Editing a minibinder against ribosomal protein bS6

Target, the small ribosomal subunit protein bS6 from the PVC group of bacteria (possibly one domain of it): MNKYEALIIFREDLKDTDWETAVAAVESEIQRLDGSVSSTTRLGKREFARPLQKQLSGHYGLMAFELAGDKVAPLLARLKLDERVFRVQVVTAPPVPSAPLAPKQEMAKVEEEEEEDDGVSE

Starting design, an 89-residue helical minibinder: SEKYYMDATYNILKNNPDKFTPRELEVIDEVKREFDANGDKLAGFKSEESQELLFLFIEVIDNFLPYATEDQAEKLLAMKFMIARYLAQ

Structure prediction before any mutation:
């Protein structure tokens, strides 16, 4: 079991009452794959910087969950079939003192480069 | 640090200005100016207007990701999720 975060954008025409249903469908899919959801935060309906696939905005959510690493690809494949989901992106959750770090995660390498670049301020 | 990822993100995006609309280029510059003015911290983006700017910046990052190298994508994704976590508080 690994810890993940997903930034999910639901399509523009989703009504407020449909948000709960759309989130519940994503949470159910994670549970079906033997995962568990730690938190879901509604970030609200937000305008895109440019029109995307004829959409001008989307409903943003940040979800923290646990899932076996080999289940992430099946999860994403299933979510891309959900017509309510406009975009989904998943990353390994950042390390906290009690959380495991994914050694092959590119974010960990970037964090090391971060320390090298802190001395260069423009 | 947030400064490292913001600086890295800013440089990646500004080195590729042909990938963005004029509006997106303004968002990139406005975010950087406000970040610098706030002492290199996301915590300074407190107003509704400032937080809307951060959401626009998330989408600007997403629009560039298809062109990013692996190294660039790591930095861009890190910055994007730092912003998302801040906005989720």
């Amino acid at each position: 079991m690994n810890k993940y975060e997903a930034l999910i954008i639901f399509r523009e025409d989703l009504k407020d009452t449909d948000w709960e249903t759309a989130v519940a469908a994503v949470e159910s899919e994670i549970q079906r794959l033997d995962g568990s959801v730690s938190s879901t935060t509604r970030l609200g309906k937000r305008e895109f910087a440019r029109p995307l696939q004829k959409q001008l905005s989307g409903h943003y959510g940040l979800m923290a969950f646990e899932l076996a690493g080999d289940k992430v690809a099946p999860l994403l494949a299933r979510l891309k079939l959900d017509e309510r989901v406009f975009r989904v992106q998943v990353v390994t959750a950042p390390p906290v003192p009690s959380a495991p770090l994914a050694p092959k995660q590119e974010m960990a390498k970037v964090e090391e480069e971060e320390e090298e670049d802190d001395g260069v301020s423009e | 640090s947030e400064k490292y990822y913001m600086d890295a993100t800013y440089n990646i995006l500004k080195n590729n200005p042909d990938k963005f609309t004029p509006r997106e280029l303004e968002v990139i510059d406005e975010v950087k100016r406000e970040f610098d003015a706030n002492g290199d911290k996301l915590a300074g983006f407190k107003s509704e207007e400032s937080q809307e700017l951060l959401f626009l910046f998330i989408e600007v990052i997403d629009n560039f990701l298809p062109y990013a190298t692996e190294d660039q994508a790591e930095k861009l994704l890190a910055m994007k999720f730092m912003i998302a976590r801040y906005l989720a508080q």

The site is a face of the target's β-sheet and the loops beside it. Binder helix 3 lays Phe55 against target Leu43, Arg46 and Tyr60, while its Glu59 and Asp62 pair with target Arg87. Helix 4 sets Phe81 among target Leu7, Leu62 and Val91, and pairs Arg85 with target Glu5. Glu24, on helix 2, forms a salt bridge with Arg50 in a target loop.

All structures and binding outcomes here come from computational prediction, not measurement. Each mutant is built on the incumbent, the best design so far, and compared with it. Edits are always to the binder.

The first mutant, Ser1→Asp with Phe55→Gln, is predicted to weaken binding sharply. No reliable complex emerges. Ser1 has no lasting contact to lose, so suspicion falls on position 55, where a polar amide would poorly replace a ring lying against target Leu43, Arg46 and Tyr60. The starting design stays.

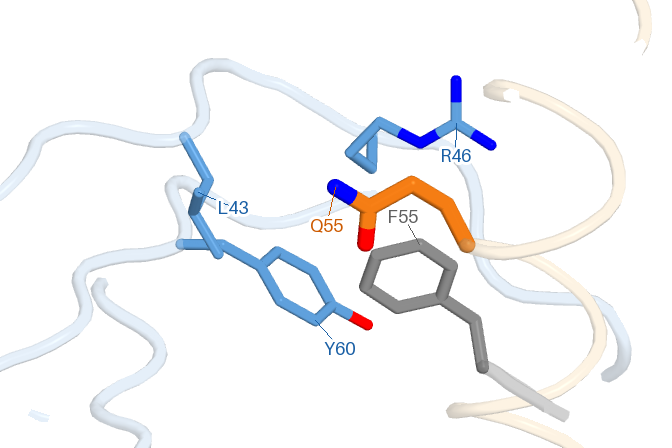
Phe55→Gln beside target Leu43, Arg46 and Tyr60, with the old side chain in gray, the new one in orange and target residues in blue. The close-ups each come from a single predicted structure, whose polar contacts are dashed; the text goes by what most predictions agree on, which may be fewer bonds.

Lys3→Arg, Ala78→Lys and Arg85→Gln together are predicted to weaken binding. The binder's placement becomes uncertain. Of the original residues only Arg85 engages the target, at Glu5 and Pro94. Neutral glutamine cannot keep the salt bridge to Glu5, a plausible but unisolated cause.

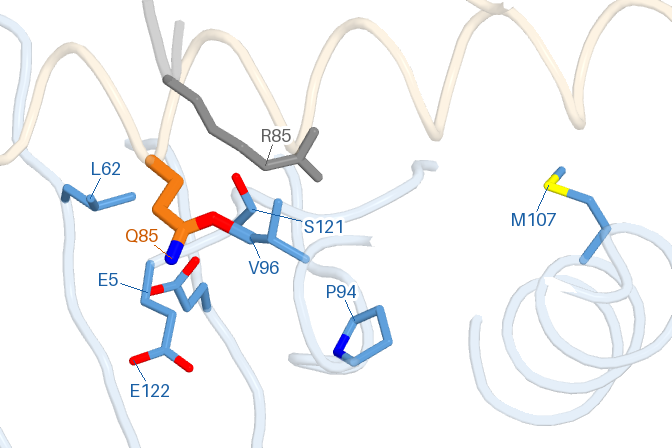
Arg85→Gln, with target Glu5, Leu62 and Pro94.

With Glu59→Lys and Arg85→His, predicted binding weakens greatly. Again there is no trustworthy pose. Both original residues form salt bridges: lysine would now put a positive charge near target Arg87, and the shorter, mostly neutral histidine is a poor partner for target Glu5. Either could be responsible.

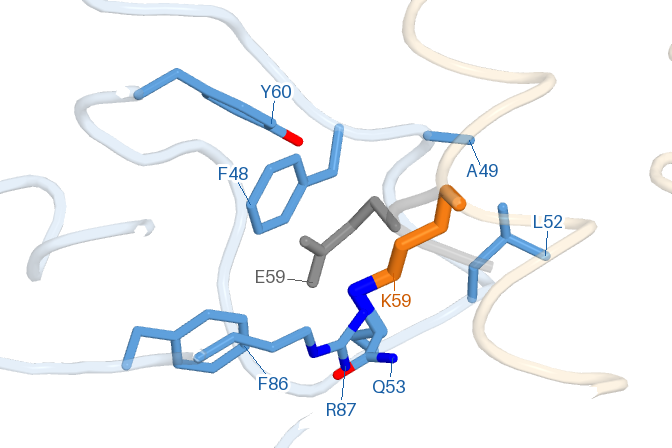
Glu59→Lys, with target Phe48, Leu52, Tyr60 and Arg87.

Asp36→Pro with Glu74→Gln leaves predicted binding about the same. The pose moves, but position 36 stays clear of the target, and position 74 only grazes its tail, at Lys109 before and at Glu106 and Val110 after. Neither edit is kept.

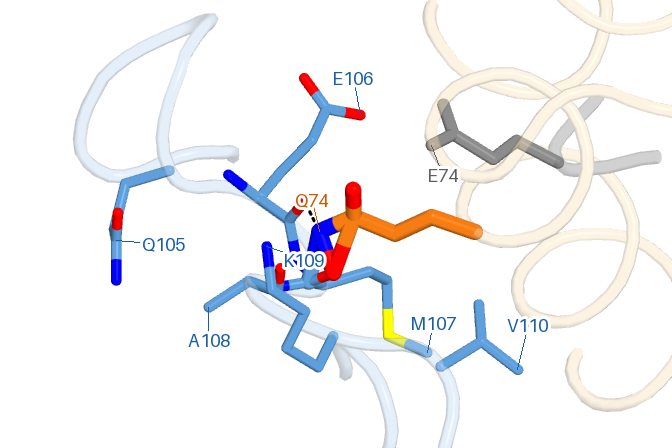
Glu74→Gln, with target Glu106, Lys109 and Val110.

The mutant carrying Leu77→Gln and Phe81→Tyr is predicted to weaken binding. As the binder shifts, position 77 trades target Gln89 for Val91. Tyr81 keeps much of the phenylalanine's packing and hydrogen-bonds to the backbone of target Leu7 and Gln89. Those bonds may not repay the cost of burying polar groups on a largely hydrophobic patch.

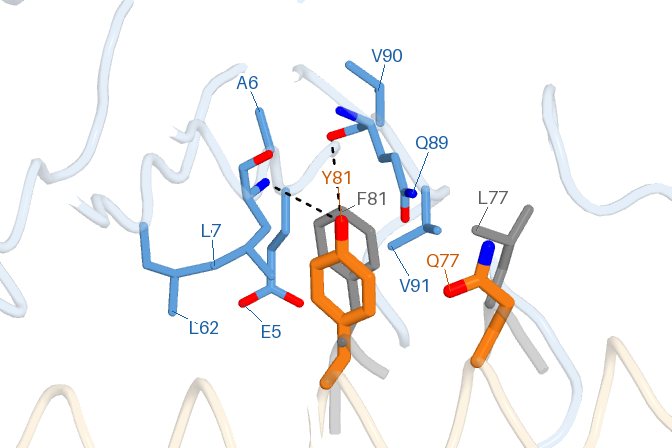
Phe81→Tyr and Leu77→Gln, with target Leu7, Leu62, Gln89 and Val91.

Weaker binding is predicted for Lys3→Thr, Tyr5→Ile and Phe81→Met. The helix 1 positions have no stable contacts in either version. Met81 retains target Glu5 and Val91 but loses Ala6, Leu7, Leu62 and Gln89, suggesting that a flexible chain cannot cover the ring's footprint. The shifted binder also gives up contacts with target Ala49 and Arg50.

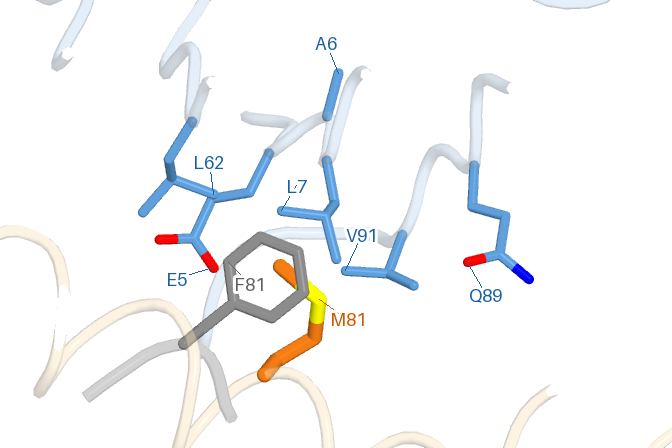
Phe81→Met, with target Glu5, Leu7, Leu62 and Val91.

Thr21→Ile with Met82→Lys is predicted to strengthen binding. Thr21 only brushes target Arg50, whereas isoleucine rests against it, probably using the nonpolar stretch of the arginine side chain. Position 82 has no regular partner before or after. The pose adjusts, moving binder Leu77 from target Gln89 to Val91. This mutant becomes the incumbent, with both edits.

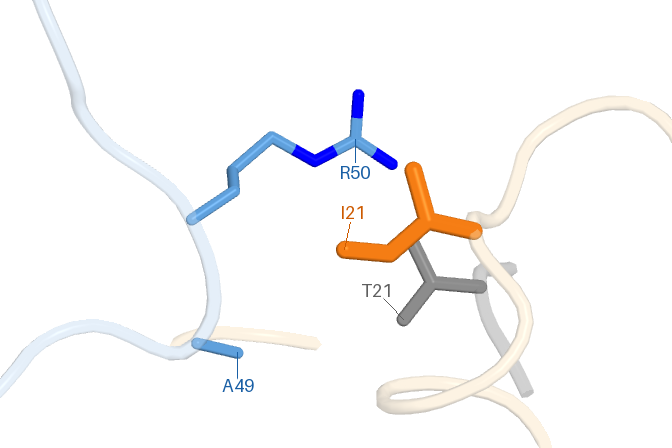
Thr21→Ile, with target Ala49 and Arg50.

Combining Ser1→Thr, Ile21→Leu and Glu74→Asp is predicted to weaken binding. Leu21 still lies against target Arg50, position 1 merely skims the tail, and position 74 stays unengaged. The pose shifts, but these contacts do not explain the loss.

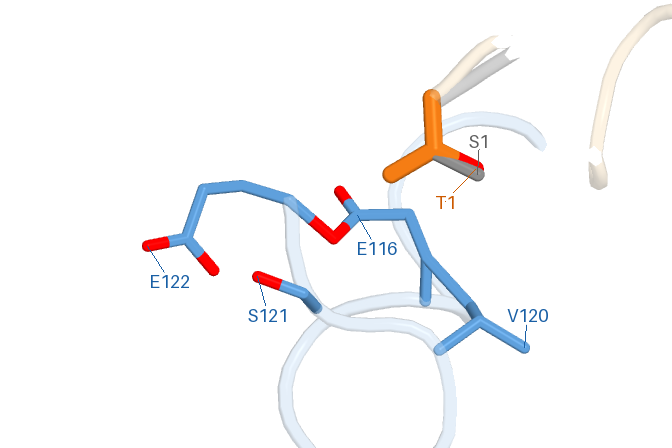
Ser1→Thr near target Glu116, Val120 and Ser121, with the old binder laid onto the new pose.

For Lys19→Gln, Glu59→Tyr and Phe81→Trp, the prediction is much weaker binding. No dependable arrangement is found. Lys19 had a backbone hydrogen bond to target Arg50, which glutamine could in principle keep. The other edits add bulk at occupied spots, against the target's Phe48–Leu52 loop and its sheet, so crowding is a reasonable guess.

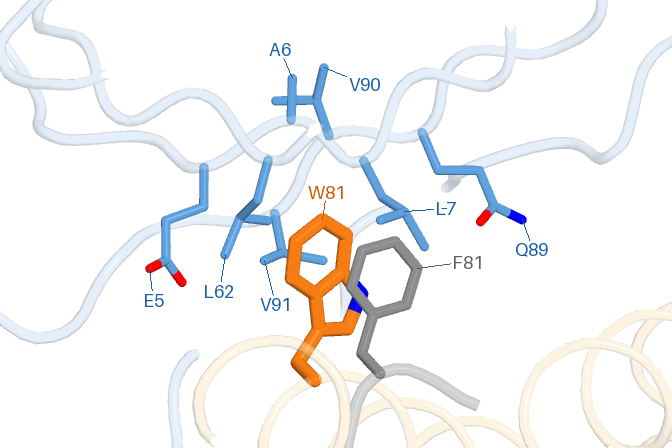
Phe81→Trp, with target Leu7, Leu62, Gln89 and Val91.

Glu59→Gly, alone, is predicted to strengthen binding greatly. In the incumbent, Glu59 touches target Phe48, Ala49 and Leu52 and hydrogen-bonds to the Ala49 backbone, but no longer has its original salt bridge. Glycine gives up these contacts, while binder Leu56 gains target Phe48 and binder Glu24 settles against target Arg50. Removing the side chain may let the loop nestle closer and avoid burying a charge, which also fits the losses in the mutants with lysine or tyrosine here. Gly59 joins the incumbent.

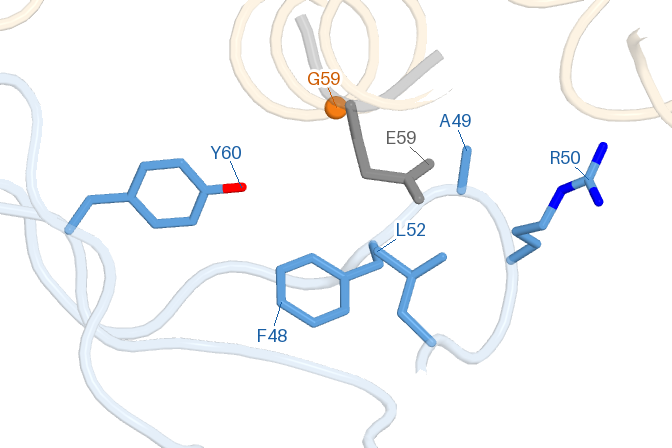
Glu59→Gly, with target Phe48, Ala49, Arg50 and Leu52.

Tyr5→Phe makes no appreciable difference to predicted binding. Neither ring holds a persistent contact with the target, so the hydroxyl seems dispensable. The incumbent keeps Tyr5.

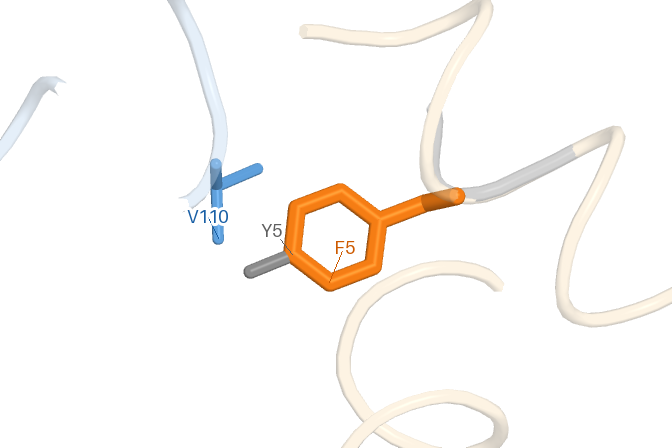
Tyr5→Phe and target Val110, with the old binder laid onto the new pose.

The mutant with Val31→Ala, Glu74→Arg and Lys80→Met is predicted to strengthen binding. Positions 31 and 74 remain out of contact. Met80 keeps the lysine's contact with target Leu7 and adds Gln89, and an uncharged chain may suit this part of the sheet better. Nearby, binder Asp62 gains a hydrogen bond to target Gln89, Leu65 meets the same residue, and Asn63 reaches target Leu52. All three edits pass into the incumbent.

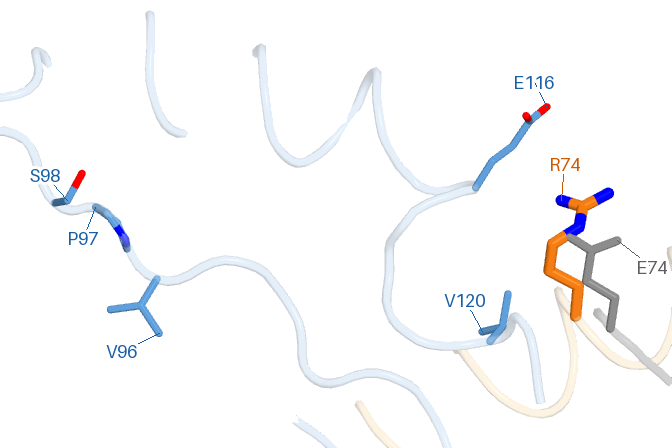
Glu74→Arg, with target Val96, Pro97, Glu116 and Val120.

Tyr4→Arg with Ile58→Glu is predicted to weaken binding severely. Position 4 moves from Glu115 to Glu114 on the target's tail. Ile58 lightly touches target Leu7 and Tyr60, whereas Glu58 forms a salt bridge with target Arg87. The binder shifts and its Leu56 loses target Phe48, so the new ion pair may come at the expense of overall fit.

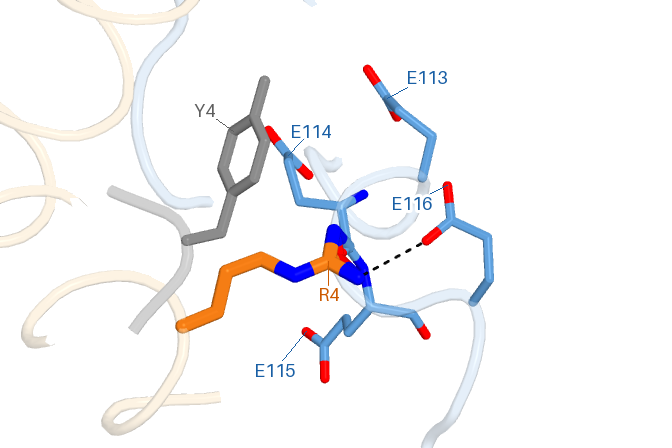
Tyr4→Arg, with target Glu113 through Glu116.

Predicted binding is essentially unchanged by Leu77→Arg. Arginine keeps the contact with target Val91 and hydrogen-bonds to Gln89, which leucine simply leans on. Binder Phe81 gains target Val90, but Met80 loses target Leu7 and Gln89. The changes may offset one another, and Leu77 stays.

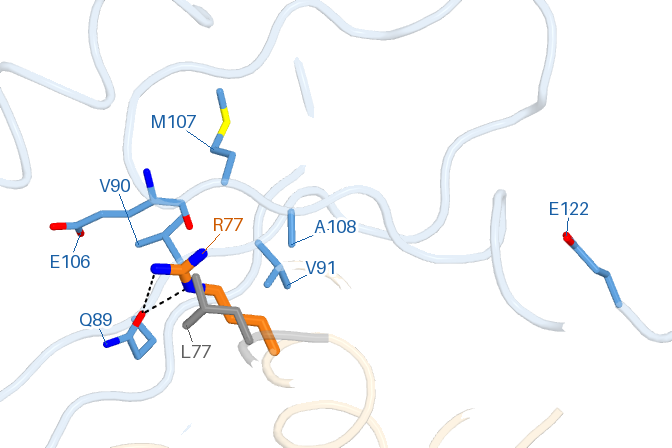
Leu77→Arg, with target Gln89, Val90 and Val91.

A large weakening of binding is predicted for Phe55→Glu, Met80→Glu and Arg85→Lys. The complex cannot be placed with confidence. Acids replace nonpolar side chains that lie against target Leu43 and Tyr60, and against Leu7, where shedding water from a charge is likely costly. Lysine keeps the positive charge facing target Glu5, though its own effect cannot be separated.

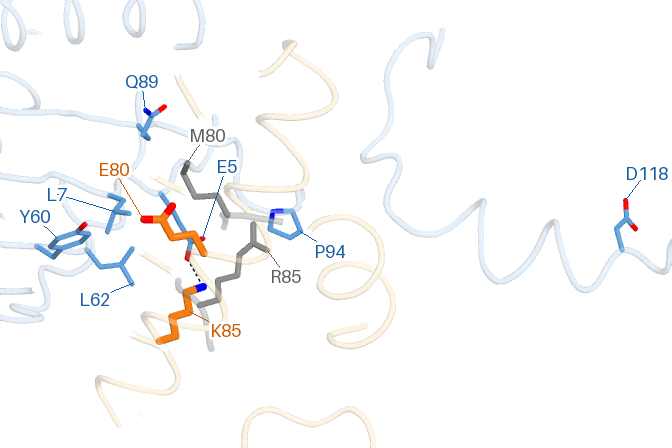
Arg85→Lys and Met80→Glu, with target Glu5, Leu7, Gln89 and Pro94.

Reverting position 74 with Arg74→Glu has no clear effect on predicted binding. Neither charge finds a steady partner. The earlier gain that included Arg74 therefore probably comes from Met80, Ala31 or both. The incumbent retains arginine.

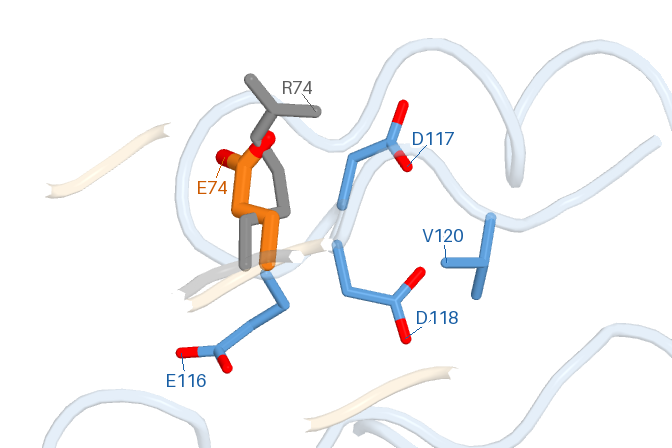
Arg74→Glu, with target Glu116, Asp117 and Asp118.

Glu24→Asn and Lys82→Phe are together predicted to weaken binding markedly. Asn24 hydrogen-bonds to the backbone of target Ala49, but the salt bridge and packing with Arg50 are gone. In the altered pose, binder Ile21, Leu56 and Asn63 also lose their hold on that loop. Position 82 stays off the target, which points to Glu24 as a likely anchor.

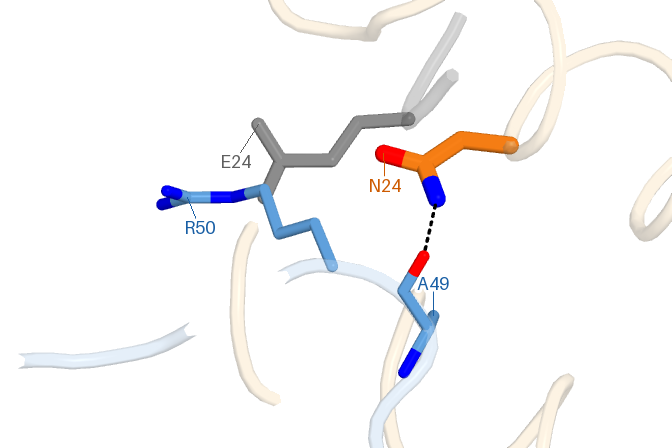
Glu24→Asn, with target Ala49 and Arg50.

Asp40→Gly with Lys82→Met is predicted neither to strengthen nor to weaken binding noticeably. Position 40 makes no contact, and Met82 only grazes target Glu122. Since restoring methionine costs little here, Ile21 is the likelier source of the gain it shared with Lys82. Neither edit is adopted.

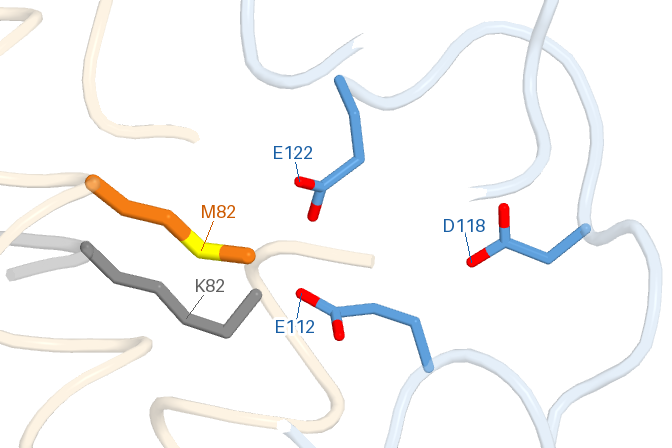
Lys82→Met, with target Glu112, Asp118 and Glu122.

Arg23→His with Phe55→Leu is predicted to weaken binding substantially. His23 still meets target Ala49, and Leu55 keeps target Leu43, Arg46 and Tyr60 while adding Gly44. Some contacts appear elsewhere, but binder Leu56 loses target Phe48 and Ala49, and Asn63 loses its hydrogen bond to target Arg87. A flat ring at 55 may seat helix 3 better than leucine does, although His23 could contribute to the loss.

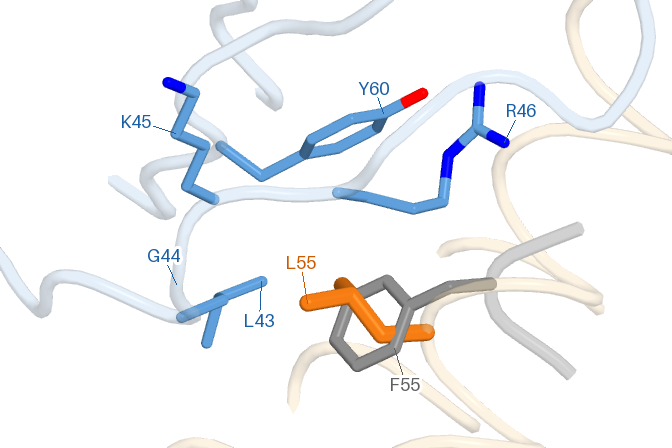
Phe55→Leu, with target Leu43, Gly44, Arg46 and Tyr60.

The best design overall carries Thr21→Ile, Val31→Ala, Glu59→Gly, Glu74→Arg, Lys80→Met and Met82→Lys. It is predicted to bind far more strongly than the start, with a confidently modelled interface.

Final design: SEKYYMDATYNILKNNPDKFIPRELEVIDEAKREFDANGDKLAGFKSEESQELLFLFIGVIDNFLPYATEDQARKLLAMMFKIARYLAQ

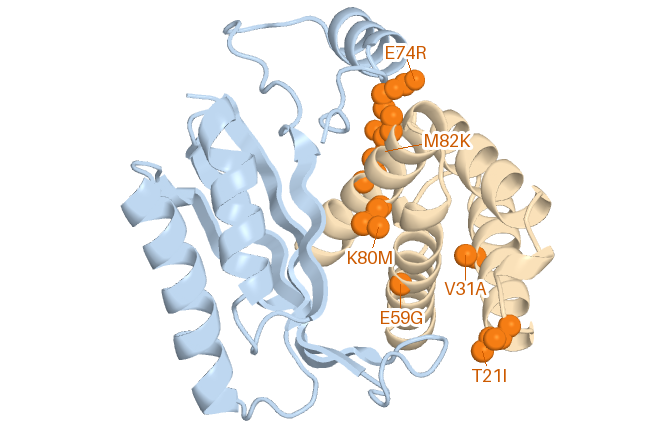
The final complex, with the target in pale blue, the binder in pale orange and side chains that differ from the start as orange spheres.

On the target's sheet, the predictions favor phenylalanine at binder position 55, against Leu43, Arg46 and Tyr60, and at 81, among Leu7, Leu62 and Val91. Every mutant replacing either ring fares worse, though always alongside other edits. Methionine appears to suit position 80, beside target Leu7 and Gln89, while 77 accepts leucine or arginine.

At the target's Phe48–Leu52 loop, the predictions favor leaving room. Glycine at binder position 59 is the clearest single gain, with Leu56 against target Phe48 and Ile21 against target Arg50. Around these sit charged pairs worth keeping: binder Glu24 with target Arg50, Asp62 with target Arg87, and Arg85 with target Glu5.

The predictions argue against long or bulky side chains at 59, acids at 55, 58 and 80, and trading a good fit for an extra hydrogen bond or salt bridge. Adjusting charge toward the target's acidic tail, as at position 74, brings no predicted benefit.